Q: What is the target, and where does the binder sit?

A: It is the immunity protein Imm1 from Nocardiaceae, or possibly one domain of it. The binder, a nanobody, covers a largely nonpolar helical face and a neighbouring strand.

Q: Here is the target sequence: MPLTREHTERYADALVAMATATQRPANIVNLGGTYAIRVEFELGRYLLATNAGGDLATTADGGPGTWTVKFFGSADVLLASADREWLVDAFDAVVGELRASKWWREDGTTYGEFAPSTC

And the starting nanobody: QVQLQESGGGLVQTGGSLRLSCKASGRTSGIDFMAWSRQAPGKQREFVASIRLSDGGTYYSGSVKGRFTVSRDNAKETVYLQMNDLKPEDSAVYYCAAFTMRVGDGLRVSPDYWGRGTQVTVSS

This is the structural model for those sequences.
């Protein structure tokens, strides 16, 4: 199912915010009939963001108060999750959880610190 | 093909104001958004604010909403960040970035260009 014009108009700012924060491309993807924001990281890790119970709201009254950000490892293992009223707050909470769970590399390599890929 | 240069950083006291500038030069016609991020020592890079170049629409992080304002001057290809009521936690290197948006079988935004950053230091 193709992406609607409403998704483009409604979520471009959210994509920019996520791309800025992760220093990676951010995408709206179709997950078998629902939509999410997806950011890919090395080693098969990825992030999904939604604001309508596993979907992206397409109307003005879709309940703007709750964003869910989930971070997955390889094999789709959930590593961290947070819900917040604002997308970037939910993302920041996920990063905090990853650091607390020691998925964060102390030596500053990629995917523990969201640094730009140089390769 | 796009170069971004930030300016306007410096030392300011708590409660003060600064205005940052980001001048885009080169082949800028394909840029859809510009944004500010910041990074303090020992912290992750965080989103601050963005502006859509086509219509001037803005978006802010919760931590700066109401205190910071992003704006643009398309005649000069410059984006500004007005920072008011500054706090010590706003101290960071501030980076400008430019983004392209692609529509195909999905929507993709890519952070194609980054500036070198400008230091903001807020003393208590």

How should I read the results?

A: Every structure and every effect on binding is computed by a predictive model, not measured. Numbering runs sequentially along each chain, without an antibody scheme.

Q: What does V109Y do in the binder's CDR3 loop?

A: Predicted binding is about the same. Tyrosine keeps valine's contacts with target L15 and V16 and its backbone hydrogen bond to A26, and also reaches A12. Losses elsewhere may offset this, including binder R52's salt bridge to target D13 and binder L107's backbone bond to target I28. The starting design remains the current lead.

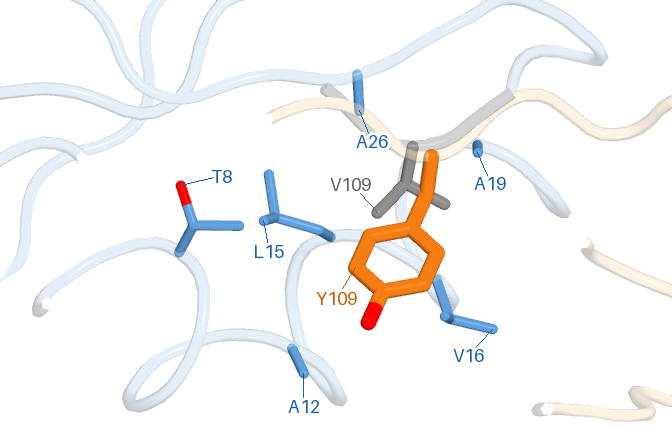
V109Y is shown with the old side chain gray, the new one orange, and target residues including A12, L15 and V16 blue. Each close-up shows one of several predicted models, with close polar atoms joined by dashes; the discussion ignores those that don't recur across predictions.

Q: And V109I?

A: It comes out level in the prediction. Isoleucine, one carbon larger than valine, also adds target A12 while preserving that position's other contacts. Binder R52 again loses its salt bridge, and the edit is not kept.

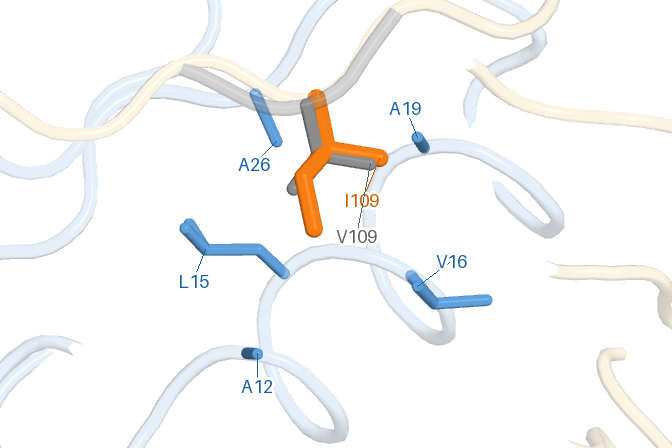
V109I appears with target A12, L15, V16, A19 and A26.

Q: What about L107F with S110P, both in CDR3?

A: The modelled interaction hardly changes, so neither is adopted. Leucine lies against target L3, T8, L15 and I28, whereas phenylalanine retains only L15 and loses the backbone bond to I28. Binder position 110 just grazes target P25 either way. The contacts don't explain why those losses are tolerated.

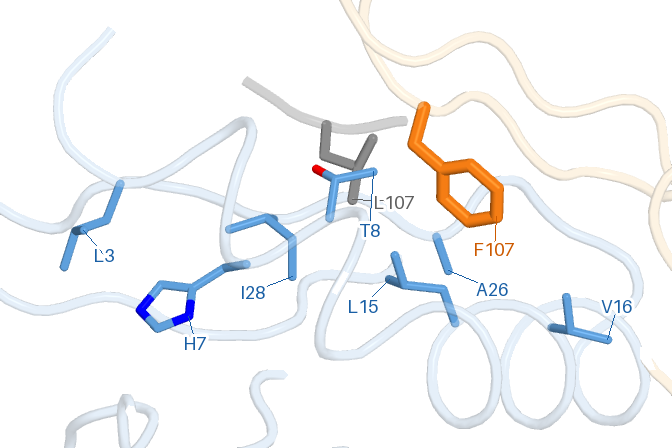
L107F is drawn among target residues including L3, T8, L15 and I28.

Q: How does the mutant with S50G in CDR2 and R108L in CDR3 fare?

A: Predicted binding is weaker. Glycine gives up serine's faint touch on target V16, and leucine keeps arginine's contact with target N27 but not P25. Binder R52's salt bridge also goes. Lost packing or a more flexible backbone could be responsible, but the edits can't be separated.

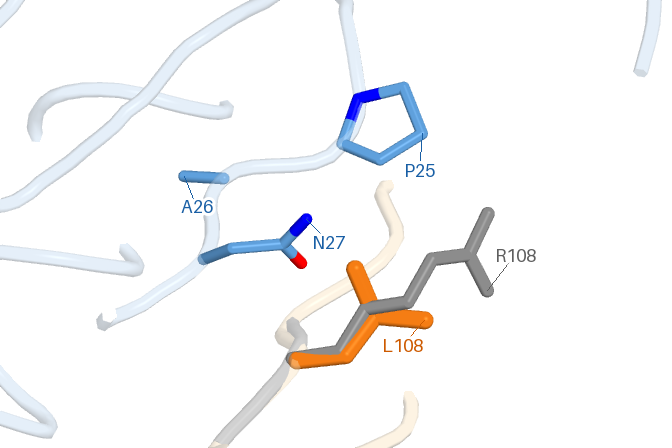
R108L is shown beside target P25, A26 and N27.

Q: What happens with G106F in CDR3?

A: Expected affinity stays much the same, and the current lead stands. Glycine only brushes target L3 and I28. The ring brushes those and N27, apparently finding no pocket to fill.

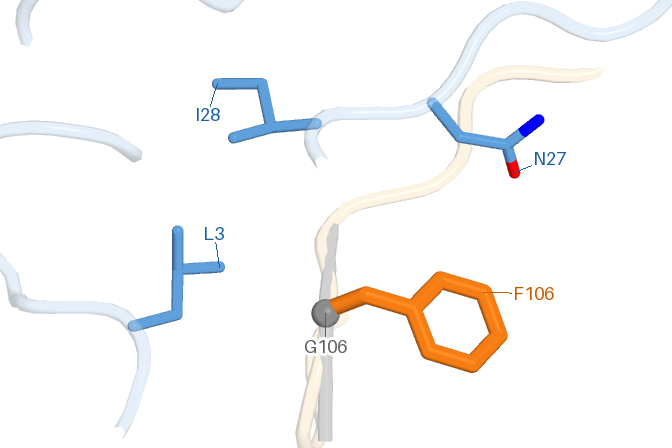
G106F appears with target L3, N27 and I28.

Q: And G106T?

A: This edit is predicted to boost binding, and the mutant becomes the current lead. Threonine makes the same glancing contacts with target L3 and I28 as glycine, so contacts don't account for the gain. Its side chain branches next to the backbone and may steady the loop in a way that glycine and phenylalanine do not.

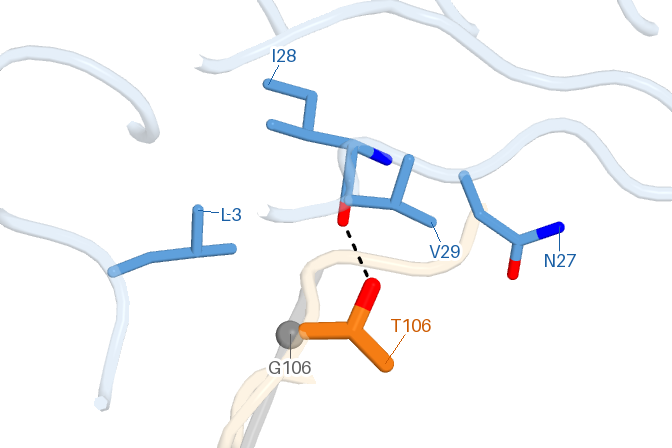
G106T is drawn with target L3, N27, I28 and V29.

Q: What if F99L and V109I, both in CDR3, are added to that?

A: The modelled interaction gets stronger, and both join G106T in the current lead. Phenylalanine covers target V16, A19 and T20, while the smaller leucine keeps only V16, and binder A35 now meets target T20. Isoleucine picks up target A12 as binder F33 lets go of it. The nanobody may settle more comfortably against the helix. V109I alone was neutral, which points to F99L or the combination.

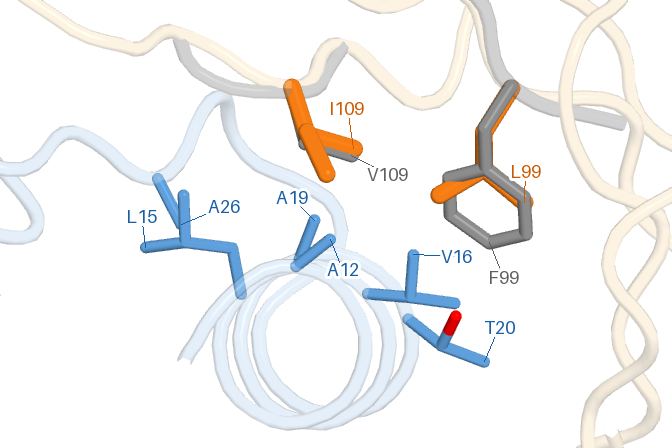
F99L and V109I are shown with target residues including A12, V16, A19 and T20.

Q: What do I109L and P111Q do in the same loop?

A: They come out far behind the current lead in the prediction. Leucine loses target A12. Proline rests against target A19, Q23, R24 and P25, of which glutamine holds only Q23. Binder L107 and R108 also lose their hydrogen bonds to the target strand. Proline's rigid ring or isoleucine's shape may help keep this stretch aligned.

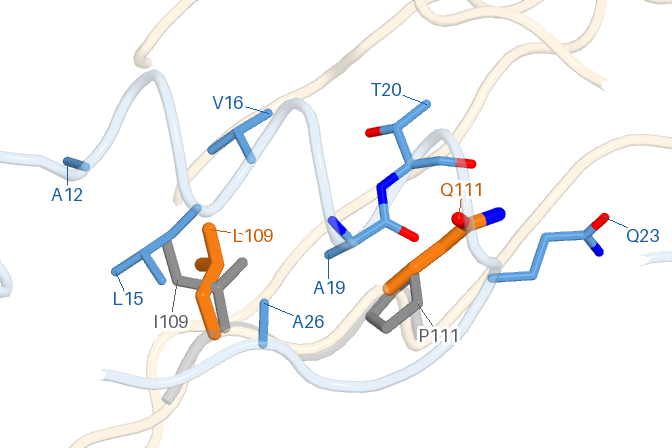
I109L and P111Q appear with target residues including A12, L15, A19 and Q23.

Q: What about D112S, further along CDR3?

A: Predicted binding is essentially unchanged, and the edit is left out. Neither residue makes lasting contact with the target, which probably explains why removing the charge matters so little.

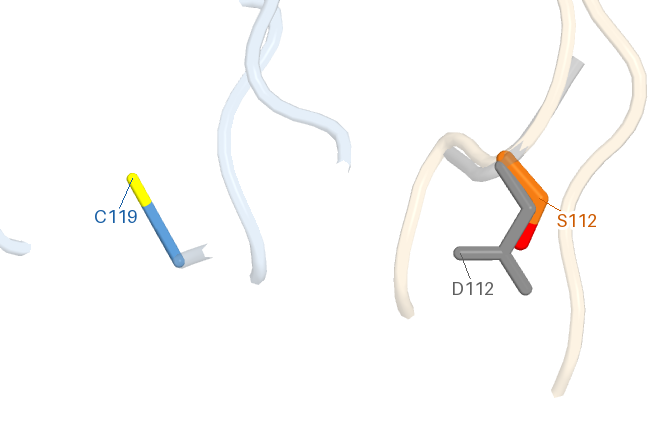
D112S is drawn with target C119.

Q: And R108F with I109Q?

A: The pair is expected to reduce affinity sharply. The binder shifts, with phenylalanine lying on target L15 and V16 instead of arginine's partners, P25 and N27. Glutamine loses isoleucine's helix contacts and backbone bond to target A26, and merely skims P25. A polar amide plausibly suits that nonpolar patch poorly, though either edit could drive the shift.

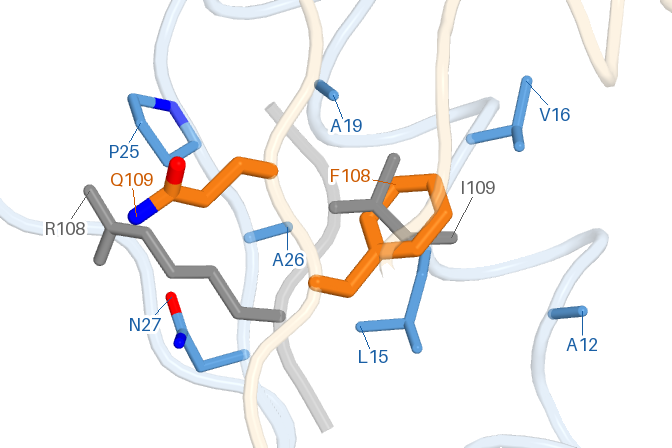
R108F and I109Q are shown with target residues including L15, V16, P25 and N27.

Q: How does L99R with D105K, also in CDR3, turn out?

A: Predicted binding is far weaker. In the current lead, binder L99 sits against target V16 and binder D105 lightly touches target L3. The mutant cannot be placed reliably, so there are no new contacts to interpret. Burying arginine's charge against the nonpolar helix is a likely cost, but the charge reversal at 105 may contribute.

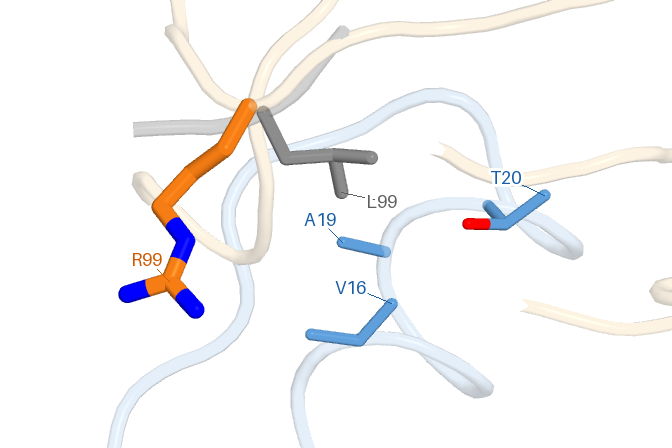
L99R is laid onto the earlier design's pose, with target V16, A19 and T20.

Q: What about L107Q with P111E?

A: The modelled interaction gets much weaker. The binder adopts a different pose in which neither new residue holds on to the target. Gone are leucine's contacts with target T8, L15 and I28 and proline's with A19 and Q23 to P25. Polar replacements are costlier to remove from water, which may disfavor the original fit.

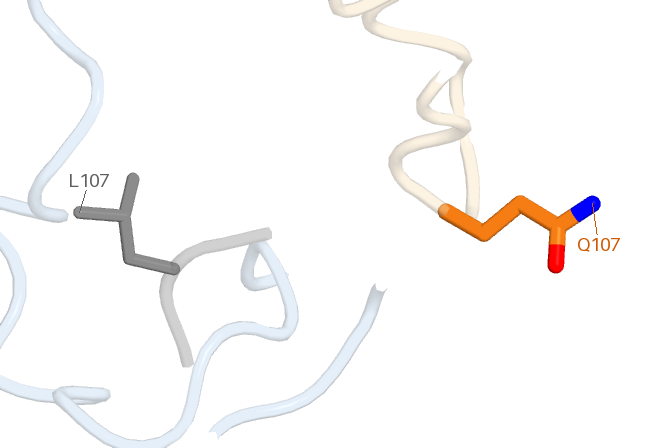
L107Q is shown with the old binder laid onto the new pose and no target residue near enough to draw.

Q: What does L99T do alone?

A: It is predicted to diminish binding. Leucine's solid contact with target V16 becomes marginal, suggesting that threonine is too short or too polar for this spot.

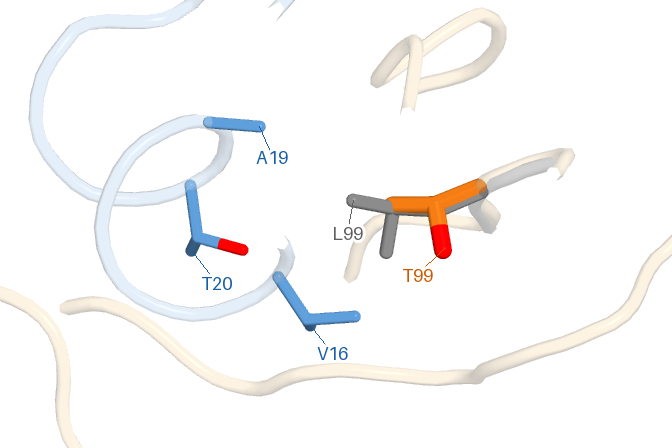
L99T appears with target V16, A19 and T20.

Q: And T106P with I109N?

A: That mutant falls far behind in the prediction. Asparagine keeps the backbone bond to target A26 but loses the packing on A12, L15 and V16. Proline's light contacts are with target T8 and N27 rather than L3 and I28, and binder L107 loses its backbone bond to target I28. Polarity at 109 or proline's backbone constraint could each be to blame.

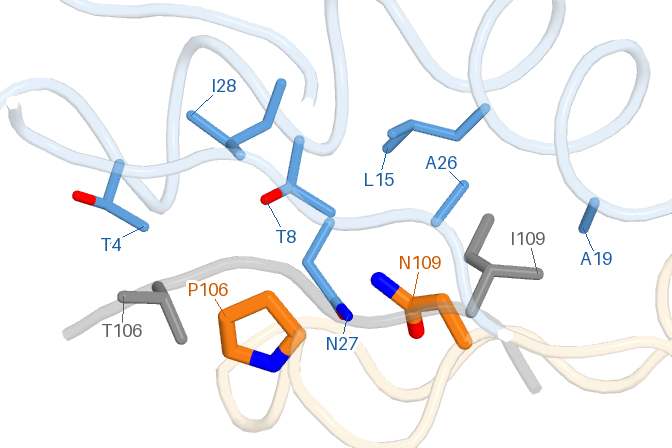
T106P and I109N are drawn with target residues including T8, L15, A26 and I28.

Q: What happens with I109V, restoring the original residue?

A: Predicted binding holds about steady, so the current lead keeps isoleucine. Valine gives up target A12 but retains L15, V16 and the bond to A26. This suggests that F99L supplies most of the earlier pair's gain.

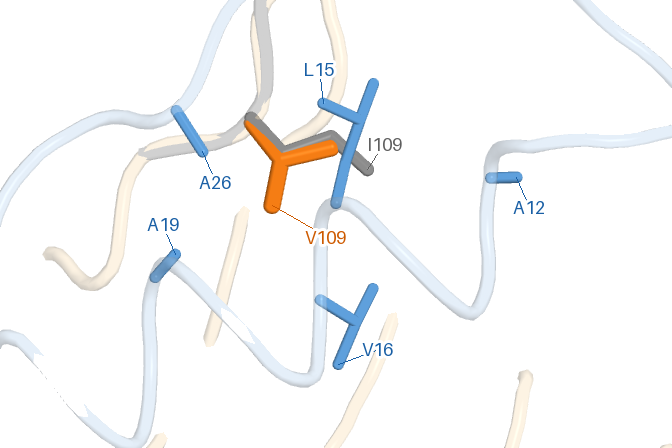
I109V is shown with target A12, L15, V16, A19 and A26.

Q: Which design is best overall?

A: The one carrying F99L, G106T and V109I. Its predicted binding is far stronger than the starting design's, and its interface is modelled with confidence.

Its sequence is: QVQLQESGGGLVQTGGSLRLSCKASGRTSGIDFMAWSRQAPGKQREFVASIRLSDGGTYYSGSVKGRFTVSRDNAKETVYLQMNDLKPEDSAVYYCAALTMRVGDTLRISPDYWGRGTQVTVSS

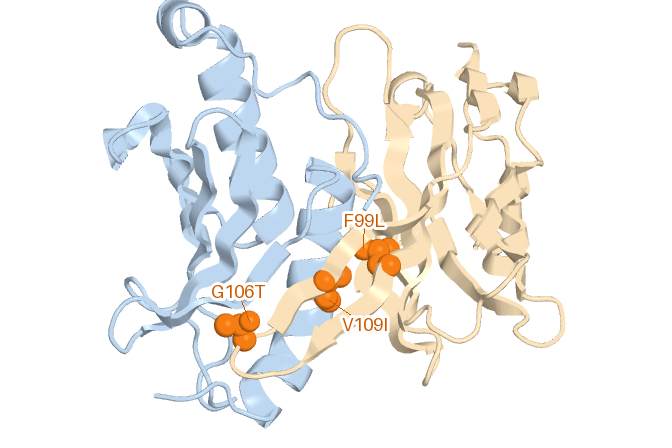
The final complex shows the target in pale blue, the binder in pale orange, and the F99L, G106T and V109I side chains as orange spheres.

Q: So what does this target want from a binder?

A: The predictions favor a CDR3 that pairs its backbone with target A26 and I28 while laying nonpolar side chains on the helix around L15 and V16. On the binder, that means leucine at 99, ahead of threonine and probably phenylalanine; threonine at 106; and hydrophobic residues at 107 and 109, where size has some latitude. Binder R108 and P111 cover target Q23 to P25 and N27, while binder F33, F47, Y59 and W114 add contacts along the helix.

The predictions disfavor mutants with polar or charged residues at binder 99, 107, 109 or 111, and those replacing R108, although all of that evidence except L99T comes from paired edits.